A tryptophan, the only one in the chain, sat among the leucines and charged side chains that made up the long helical binding site on the flagellar protein FliT.

Target sequence: MERHQHLLSEYQQILTLSEQMLMLATVENWNALVDLEMTYLKAVENTANITISSCTSPVLQELLRQKLRSILENEIEIKRLLQRRLDKLSELVGQSTRQQAVNRTYGQFPDQALLLGETQ

Starting minibinder, 68 residues: NRALRIDIAKIRKLVRLRSIRIEIKRLMLAPDADSEASQARPSELISLKFDVARQAKENKDELARVLS

Here is the predicted structure of the unmutated complex.
């Protein structure tokens, strides 16, 4: 059936893209990862209306589930790597925010800052 | 700091987009296990299934603007 061949091919395209995005996240090439996001979302859009359970072939259903399982595993790992970067950046901003909060508390004396010239 | 905050907002959106796609795929793989969760939050998850194409277009435009 031509529809079944299209569906397998579309899921394989999604899997291939997810593998590329996982590699980019692993090597921390976040700009390239983001550049692929639109292509990935378009590929997912092509399959979003089709449930695996609506296929009458049990062999096809299992092949699609295997591909979807692999895609899901890749997405989970990509999310974990993105979350790790988010946590790292949030830690750096938190350190800067705490420094700004200390400066705000003592920075109410700008004349002292001018005299000392050491406000960072 | 402003560059770090822009990166944080962008990355936070990417994580949120991933979380939504992960939930949709879990629903597709194990509808029996997630049926009550889907029924408990039917409007949110059902909207995500039907809105994936629309959200992808909107997020594509926003992401392209942020990255340029």
């Amino acid at each position: 059936m031509e529809r079944h061949q299209h569906l397998l091919s579309e899921y394989q395209q999604i899997l291939t893209l997810s593998e590329q995005m996982l590699m980019l996240a692993t090597v921390e090439n976040w700009n390239a990862l983001v550049d692929l996001e639109m292509t990935y979302l378009k590929a997912v859009e092509n399959t979003a209306n089709i449930t695996i359970s609506s296929c009458t072939s049990p062999v096809l259903q299992e092949l699609l589930r295997q591909k979807l399982r692999s895609i899901l595993e890749n997405e989970i790992e990509i999310k974990r790597l993105l979350q790790r970067r988010l946590d790292k950046l949030s830690e750096l901003v938190g350190q800067s925010t705490r420094q700004q909060a200390v400066n705000r508390t003592y920075g109410q004396f700008p004349d002292q800052a001018l005299l000392l010239g050491e406000t960072q | 700091n402003r560059a770090l905050r822009i990166d944080i907002a962008k990355i936070r959106k990417l994580v949120r987009l991933r979380s939504i796609r992960i939930e949709i795929k879990r629903l597709m793989l194990a509808p029996d296990a997630d049926s009550e969760a889907s029924q408990a939050r039917p409007s949110e998850l059902i909207s995500l299934k039907f809105d994936v194409a629309r959200q992808a277009k909107e997020n594509k435009d926003e992401l392209a603007r942020v990255l340029s």

The binder's first helix lay along the site and supplied most of the contacts, with its second helix alongside. Each variant was built on the working design, the best up to that point, and compared with it. Nothing here was measured: the structures were computed, and every outcome was inferred from them.

## Variant 1: L14→K + V15→L

In the middle of helix 1, binder L14 rested against target E37 and L82, and V15 against target K79 and L82. The pair of edits was predicted to be strongly deleterious. No reliable binding pose emerged, so there were no new contacts to read. A charge beside L82 or crowding by the larger leucine could have been responsible.

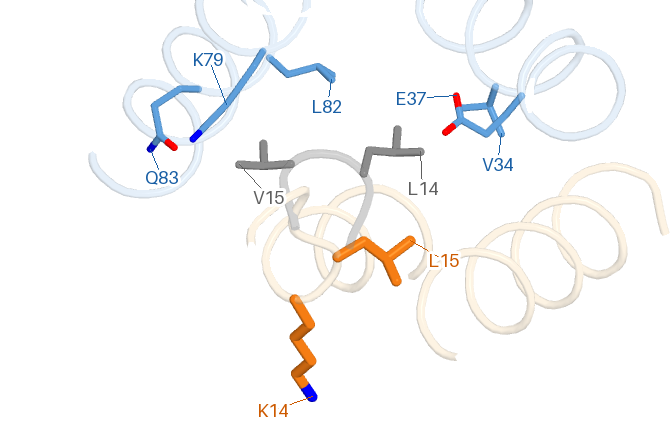
L14→K + V15→L laid onto the earlier pose, with old side chains gray, new ones orange, and target residues including E37, K79 and L82 blue. Only one of the repeated predictions is pictured each time, with dashes for its possible hydrogen bonds; a bond that most other predictions lack is treated as absent in the text.

## Variant 2: R21→N

Binder R21, in helix 1, formed a salt bridge with target E37 and leaned on Y40 and L41. Asparagine scored far above it, and this variant became the working design. N21 hydrogen-bonded to target E75, while binder K10 gained contacts with target N31 and V34 and binder K25 lost its salt bridge to E75. A short, neutral side chain may have eased the crowding of positive charge between binder R18 and K25.

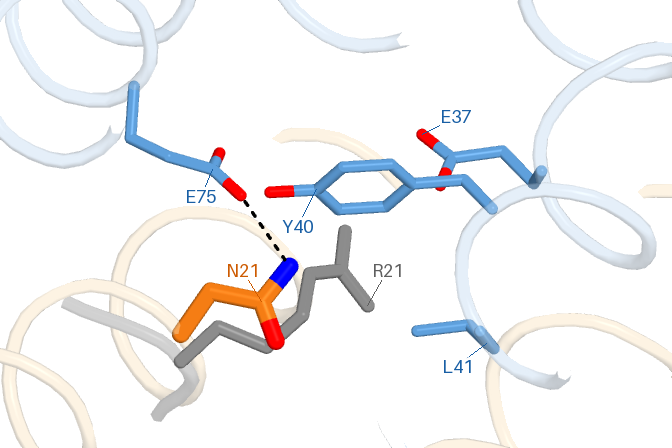
R21→N with target E37, Y40, L41 and E75.

## Variant 3: L4→R + Q39→V

Near the start of helix 1, binder L4 touched target L92 and V93, whereas Q39 in helix 2 had no lasting contact. The edits were predicted to be neutral and were not kept. R4 met the same target residues, probably through the hydrocarbon part of its side chain, and V39 stayed out of the interface.

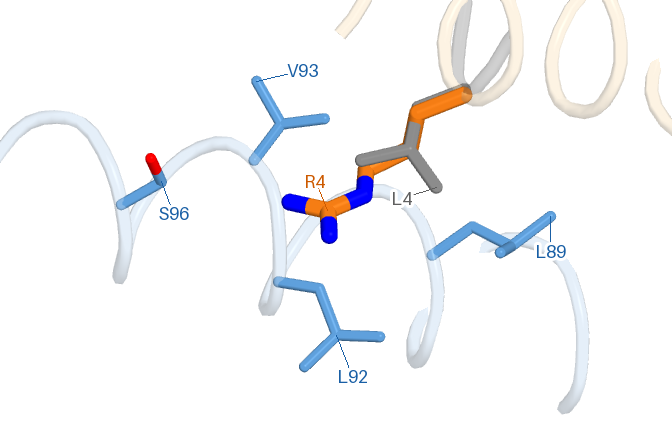
L4→R beside target L89, L92, V93 and S96.

## Variant 4: F50→V + A53→Q

On helix 2, binder F50 covered target M38, L41, K42 and E45, and A53 grazed target E37, M38 and L41. This variant scored far below the working design. V50 made no consistent contact, Q53 only brushed E45, and some helix 1 contacts disappeared, including that of binder I11 with target W30. Removing the ring plausibly cost helix 2 its anchor, although the larger glutamine could also have disturbed the fit.

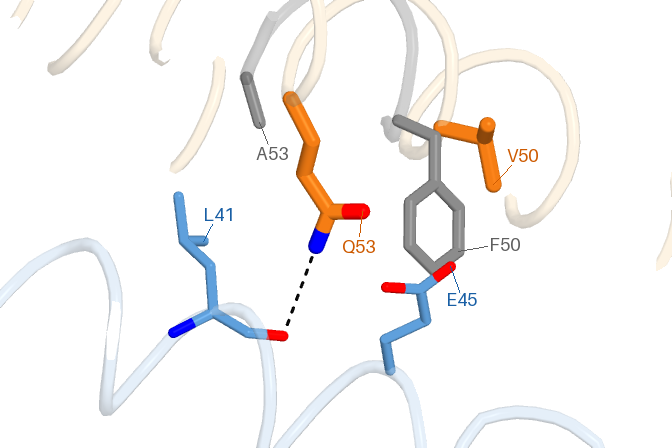
F50→V + A53→Q near target L41 and E45, with the old binder laid onto the new pose.

## Variant 5: N1→Y

Binder N1, in the loop at the amino terminus, made only glancing contact with target S96. Tyrosine was computed to be highly unfavorable. Y1 lay more fully against S96, while binder L14 lost touch with target E37. These small changes did not explain so large a drop.

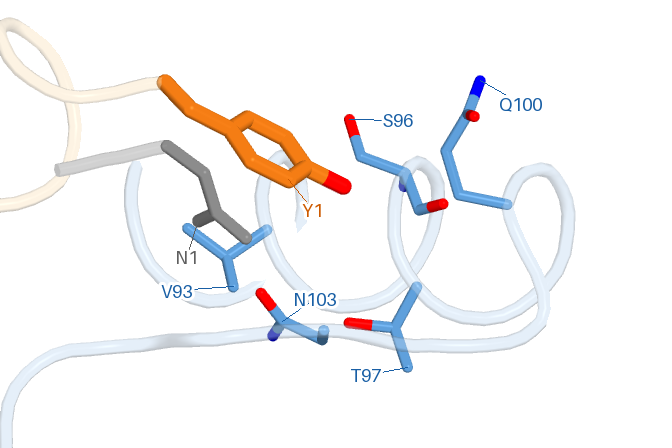
N1→Y among target V93, S96, T97 and Q100.

## Variant 6: L17→M

Binder L17 sat in helix 1 against target E37. The methionine variant scored below the working design. M17 reached target L41 instead, and farther along the helix binder L4 parted from target L92, and D7 from target R85 and L89. The longer, more flexible side chain may have shifted the seating of the helix.

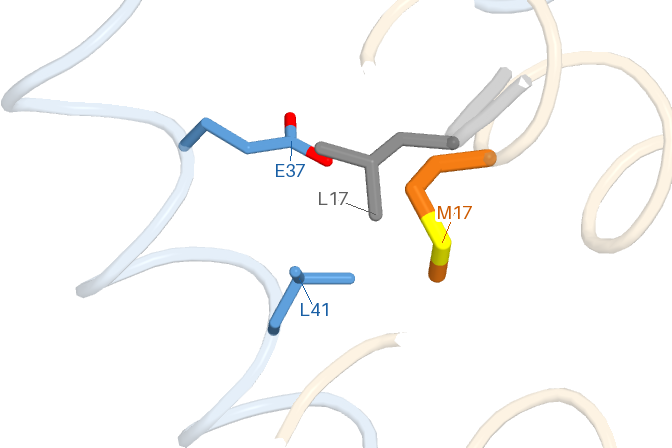
L17→M with target E37 and L41.

## Variant 7: K60→I

From helix 2, binder K60 lay across target N31 and V34 and formed a salt bridge with D35. The edit was predicted to be strongly deleterious. I60 retained only V34, and binder K10 lost its hydrogen bond to target N31, although binder R5 picked up target V93 and T97. A branched hydrocarbon offered no polar partner to N31 or D35, which probably contributed to the loss.

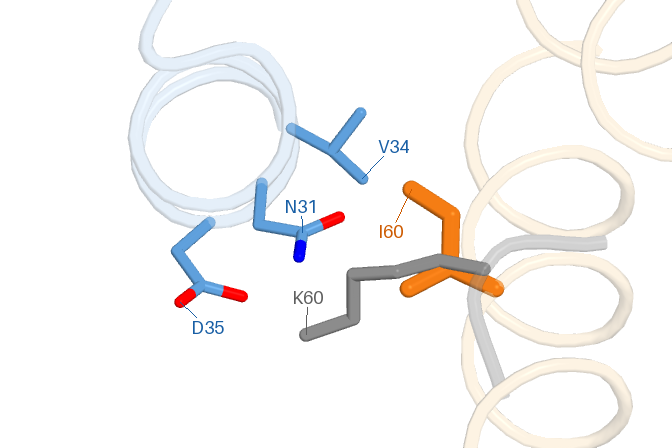
K60→I facing target N31, V34 and D35.

## Variant 8: I8→E

Binder I8, in helix 1, was in contact with target L89. Glutamate was predicted to be beneficial and joined N21 in the working design. E8 stretched along target L89, S90 and V93 and hydrogen-bonded to S90, and binder N1 gained a backbone hydrogen bond with target S96. The position seemed to suit a side chain whose carbon stem could cover nonpolar surface while its tip met the serine hydroxyl.

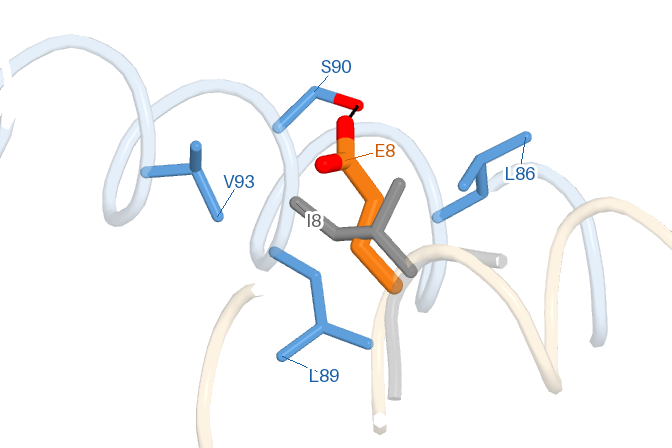
I8→E alongside target L86, L89, S90 and V93.

## Variant 9: K60→Q

Binder K60 still touched target N31 and V34 and paired with D35. Glutamine scored level with lysine, so the working design was unchanged. Q60 stayed against N31 and V34 and hydrogen-bonded to D35 and the backbone of N31. Set beside the isoleucine result, this suggested that polar bonding mattered more here than a full positive charge.

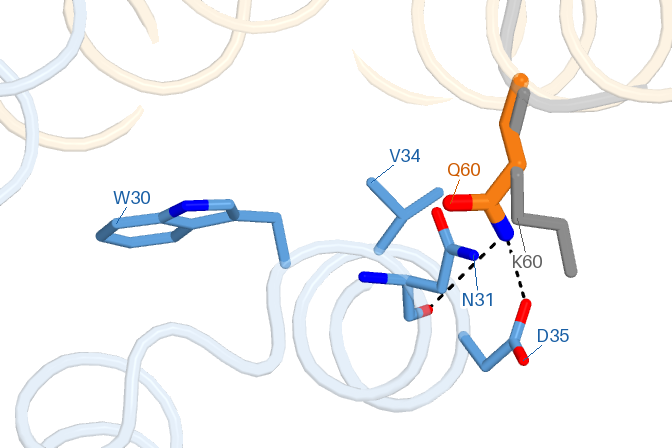
K60→Q with target W30, N31, V34 and D35.

## Variant 10: R18→F

At the center of helix 1, binder R18 formed salt bridges with target E37 and E75 and ran past I78, K79 and L82. The edit was computed to be unfavorable. F18 nestled among target M21, Y40, E75, I78 and L82, but the salt bridges were gone, as was the hydrogen bond from binder N21 to E75. Aromatic packing apparently did not make up for taking a positive partner away from these glutamates.

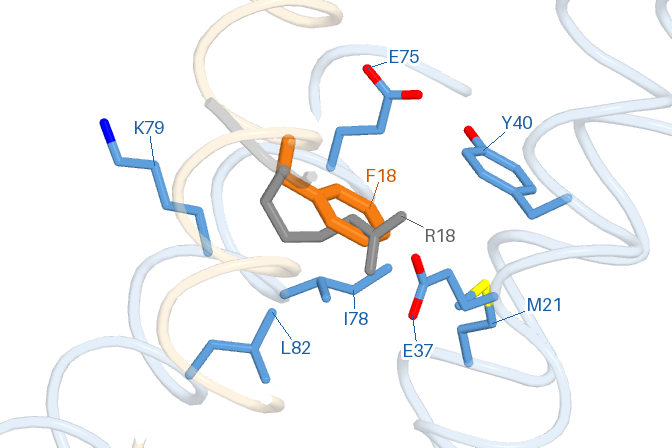
R18→F surrounded by target M21, E37, Y40, E75, I78 and L82.

## Variant 11: L4→Y

In the working design, binder L4 now rested on target L92 alone. Tyrosine was predicted to be neutral and was not carried forward. Y4 held the same contact, while binder N1 lost its backbone hydrogen bond with target S96. As with arginine earlier, this end of helix 1 appeared to have room for quite different large side chains.

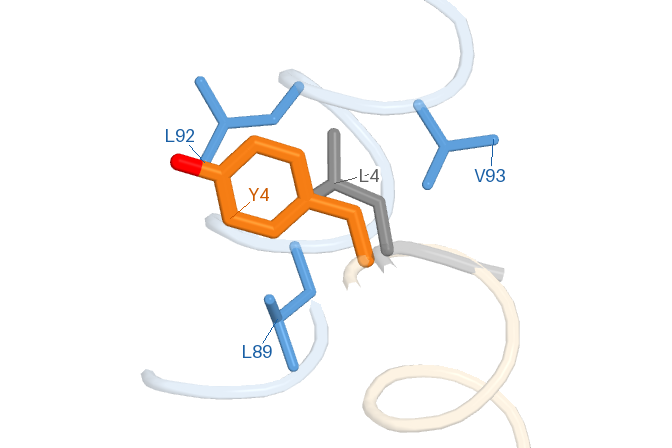
L4→Y next to target L89, L92 and V93.

## Variant 12: F50→W

The ring of binder F50 spanned target M38, L41, K42 and E45. With tryptophan the design scored about the same, and phenylalanine stayed. W50 covered M38, L41 and K42 but no longer E45. Either aromatic ring seemed able to fill the space between helix 2 and the target, which valine had failed to cross.

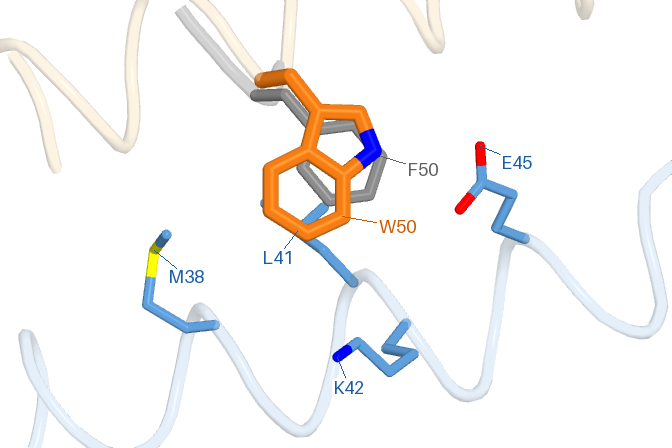
F50→W against target M38, L41, K42 and E45.

## Variant 13: D7→P + L29→I

Early in helix 1, binder D7 formed a salt bridge with target R85 and touched L89; at the far end, L29 met target R65, L68 and R69. Together the edits were computed to be highly unfavorable. P7 scarcely reached L89, neighboring E8 lost its packing against target S90 and V93, and I29 traded R65 for L72. Proline lacks the backbone hydrogen that a helix needs and was the likelier cause, but neither edit was tested alone.

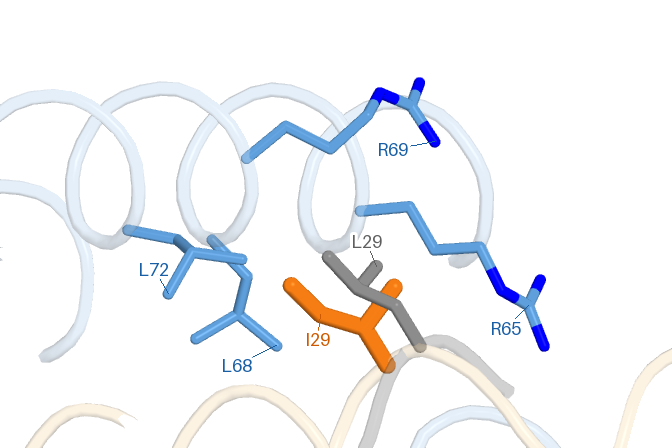
L29→I with target R65, L68, R69 and L72.

## Variant 14: E8→R + K60→R

Binder E8 hydrogen-bonded to target S90 between L89 and V93, and K60 paired with target D35 beside N31 and V34. The variant scored below the working design. R8 kept the packing and added target L86 but lacked the hydrogen bond, while R60 left its patch and only skimmed target E45. Either lost polar interaction could have accounted for the decline.

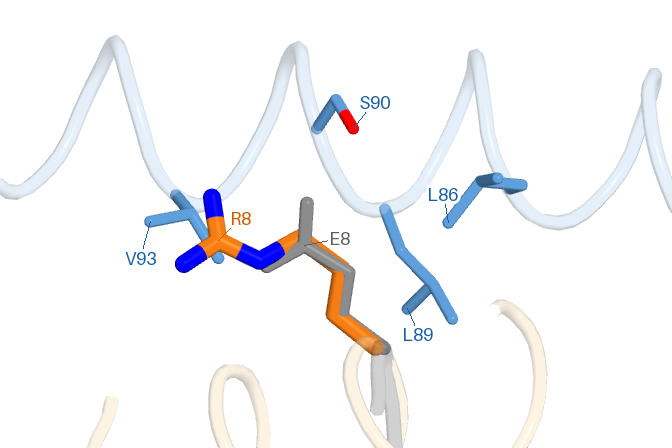
E8→R beside target L86, L89, S90 and V93.

## Variant 15: K57→Y

Binder K57, in helix 2, leaned on target V34. Tyrosine here was predicted to be strongly deleterious. Y57 spread over target V34, E37 and M38, while binder N1 lost its backbone hydrogen bond and D7 let go of target R85 and L89. The ring may have gained its local contacts at the cost of displacing the rest of the binder.

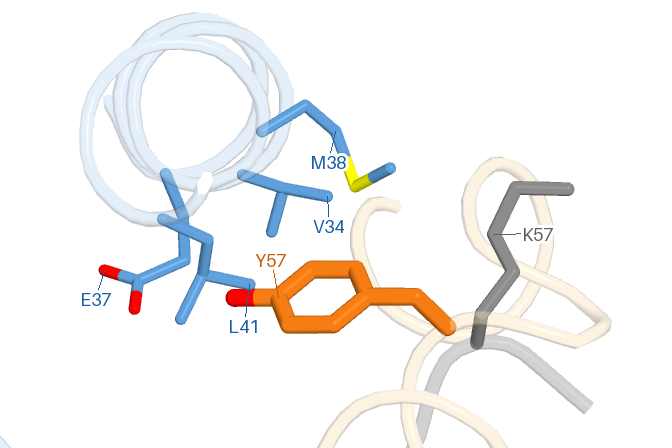
K57→Y near target V34, E37, M38 and L41, with the old binder laid onto the new pose.

## Variant 16: K57→G

This edit removed the side chain through which binder K57 touched target V34. The result scored far below the working design. G57 had no stable contact, binder K10 came away from target N31 and V34, and D7 lost its salt bridge. Glycine probably loosened helix 2 as well, and the two edits at this position suggested a preference for a slender, helix-friendly side chain.

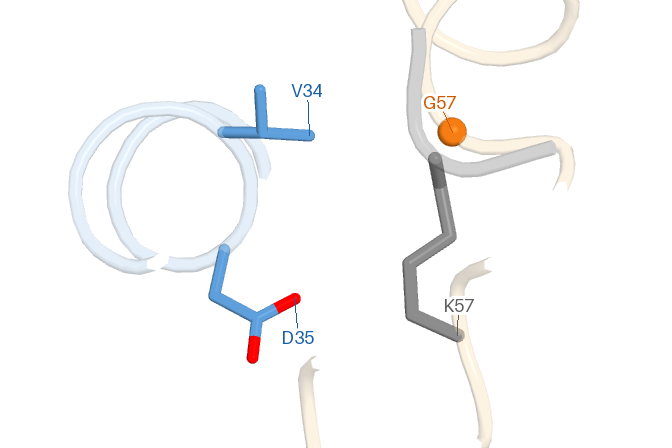
K57→G opposite target V34 and D35.

## Variant 17: K25→I + K49→A

Binder K25, in helix 1, lay on target L68 and L72, and K49, in helix 2, on target L41. The combination was computed to be favorable, and both edits entered the working design. I25 added target I71 to the leucines, A49 still touched L41, and binder M28 gained target Y11. Taking charged side chains off nonpolar surface was a plausible reason, though the share of each edit was unknown.

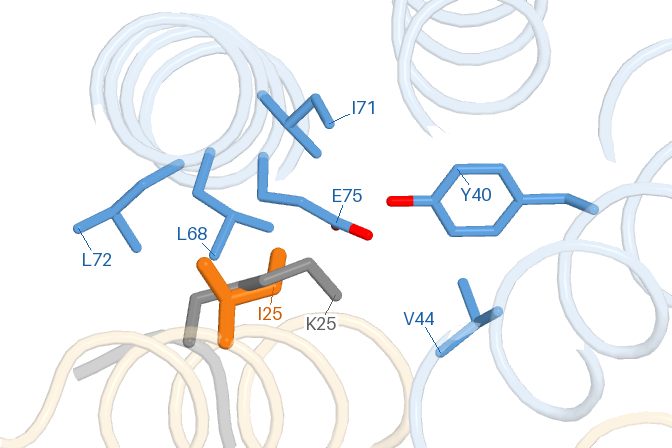
K25→I among target Y40, V44, L68, I71 and L72.

## Variant 18: R5→K + D7→K

In helix 1, binder R5 touched target V93, and D7 paired with target R85 beside L89. The edits were predicted to be neutral and were left out. K5 retained V93. K7 brought a like charge near R85, but it kept L89 and reached the target's tail, touching Q120 and hydrogen-bonding to the backbone of E118. Either these contacts compensated, or the salt bridge had contributed little.

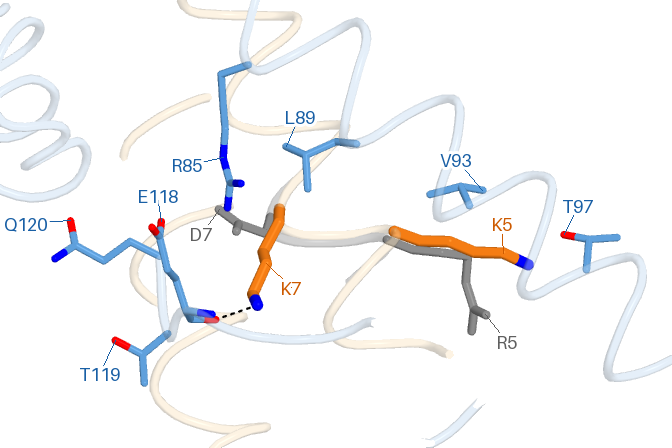
R5→K + D7→K with target R85, L89, V93, E118 and Q120.

## Variant 19: D7→E + I11→F

Binder D7 met target R85 and L89, and one turn along, I11 sat among target W30, L82, R85, L86 and L89. This variant scored on a par with the working design and did not replace it. E7 preserved the salt bridge and F11 had the same neighbors as isoleucine, although binder K10 lost target N31 and V34. The patch beside the tryptophan seemed to accept a larger hydrophobic group without evident gain.

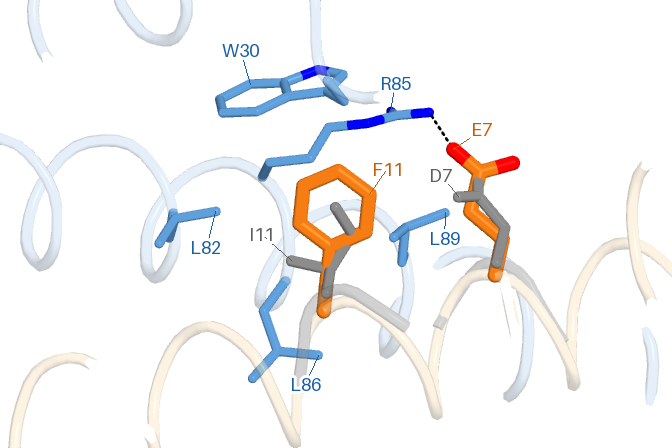
D7→E + I11→F beside target W30, L82, R85, L86 and L89.

## The final design

Variant 17 was the best overall. It carried I8→E + R21→N + K25→I + K49→A, scored far above the starting design, and had a confidently predicted interface.

Final sequence: NRALRIDEAKIRKLVRLRSINIEIIRLMLAPDADSEASQARPSELISLAFDVARQAKENKDELARVLS

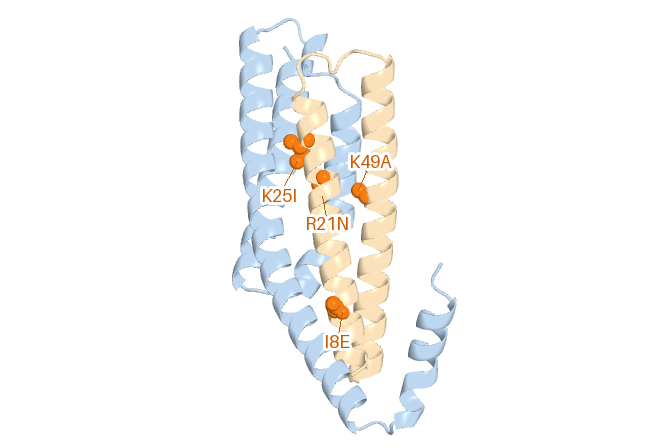
The whole final complex, with the target pale blue, the binder pale orange, and side chains that differ from the start as orange spheres.

## What the predictions favored

The predictions favored a long first helix with hydrophobic side chains on either side of a polar center. Binder I11, L14 and V15 covered the target surface around W30, L82 and L86, while I22, I25, M28 and L29 covered that around L68 and L72. Between them, the preferred arrangement was an arginine at binder position 18, bridging target E37 and E75, and a short, neutral hydrogen-bonding residue at 21. Glutamate at binder position 8 suited target S90. Positions 4 and 7 were more permissive.

On helix 2, the predictions favored an aromatic ring at 50 over target M38 and L41, lysine at 57, and lysine or glutamine at 60 to engage target D35. Single edits to avoid were tyrosine at 1, methionine at 17, phenylalanine at 18, tyrosine or glycine at 57, and isoleucine at 60. Proline at 7, lysine at 14 and valine at 50 were also suspect, though each was seen only alongside another edit. Extra local packing did not reliably improve predicted binding, particularly where it replaced a polar interaction.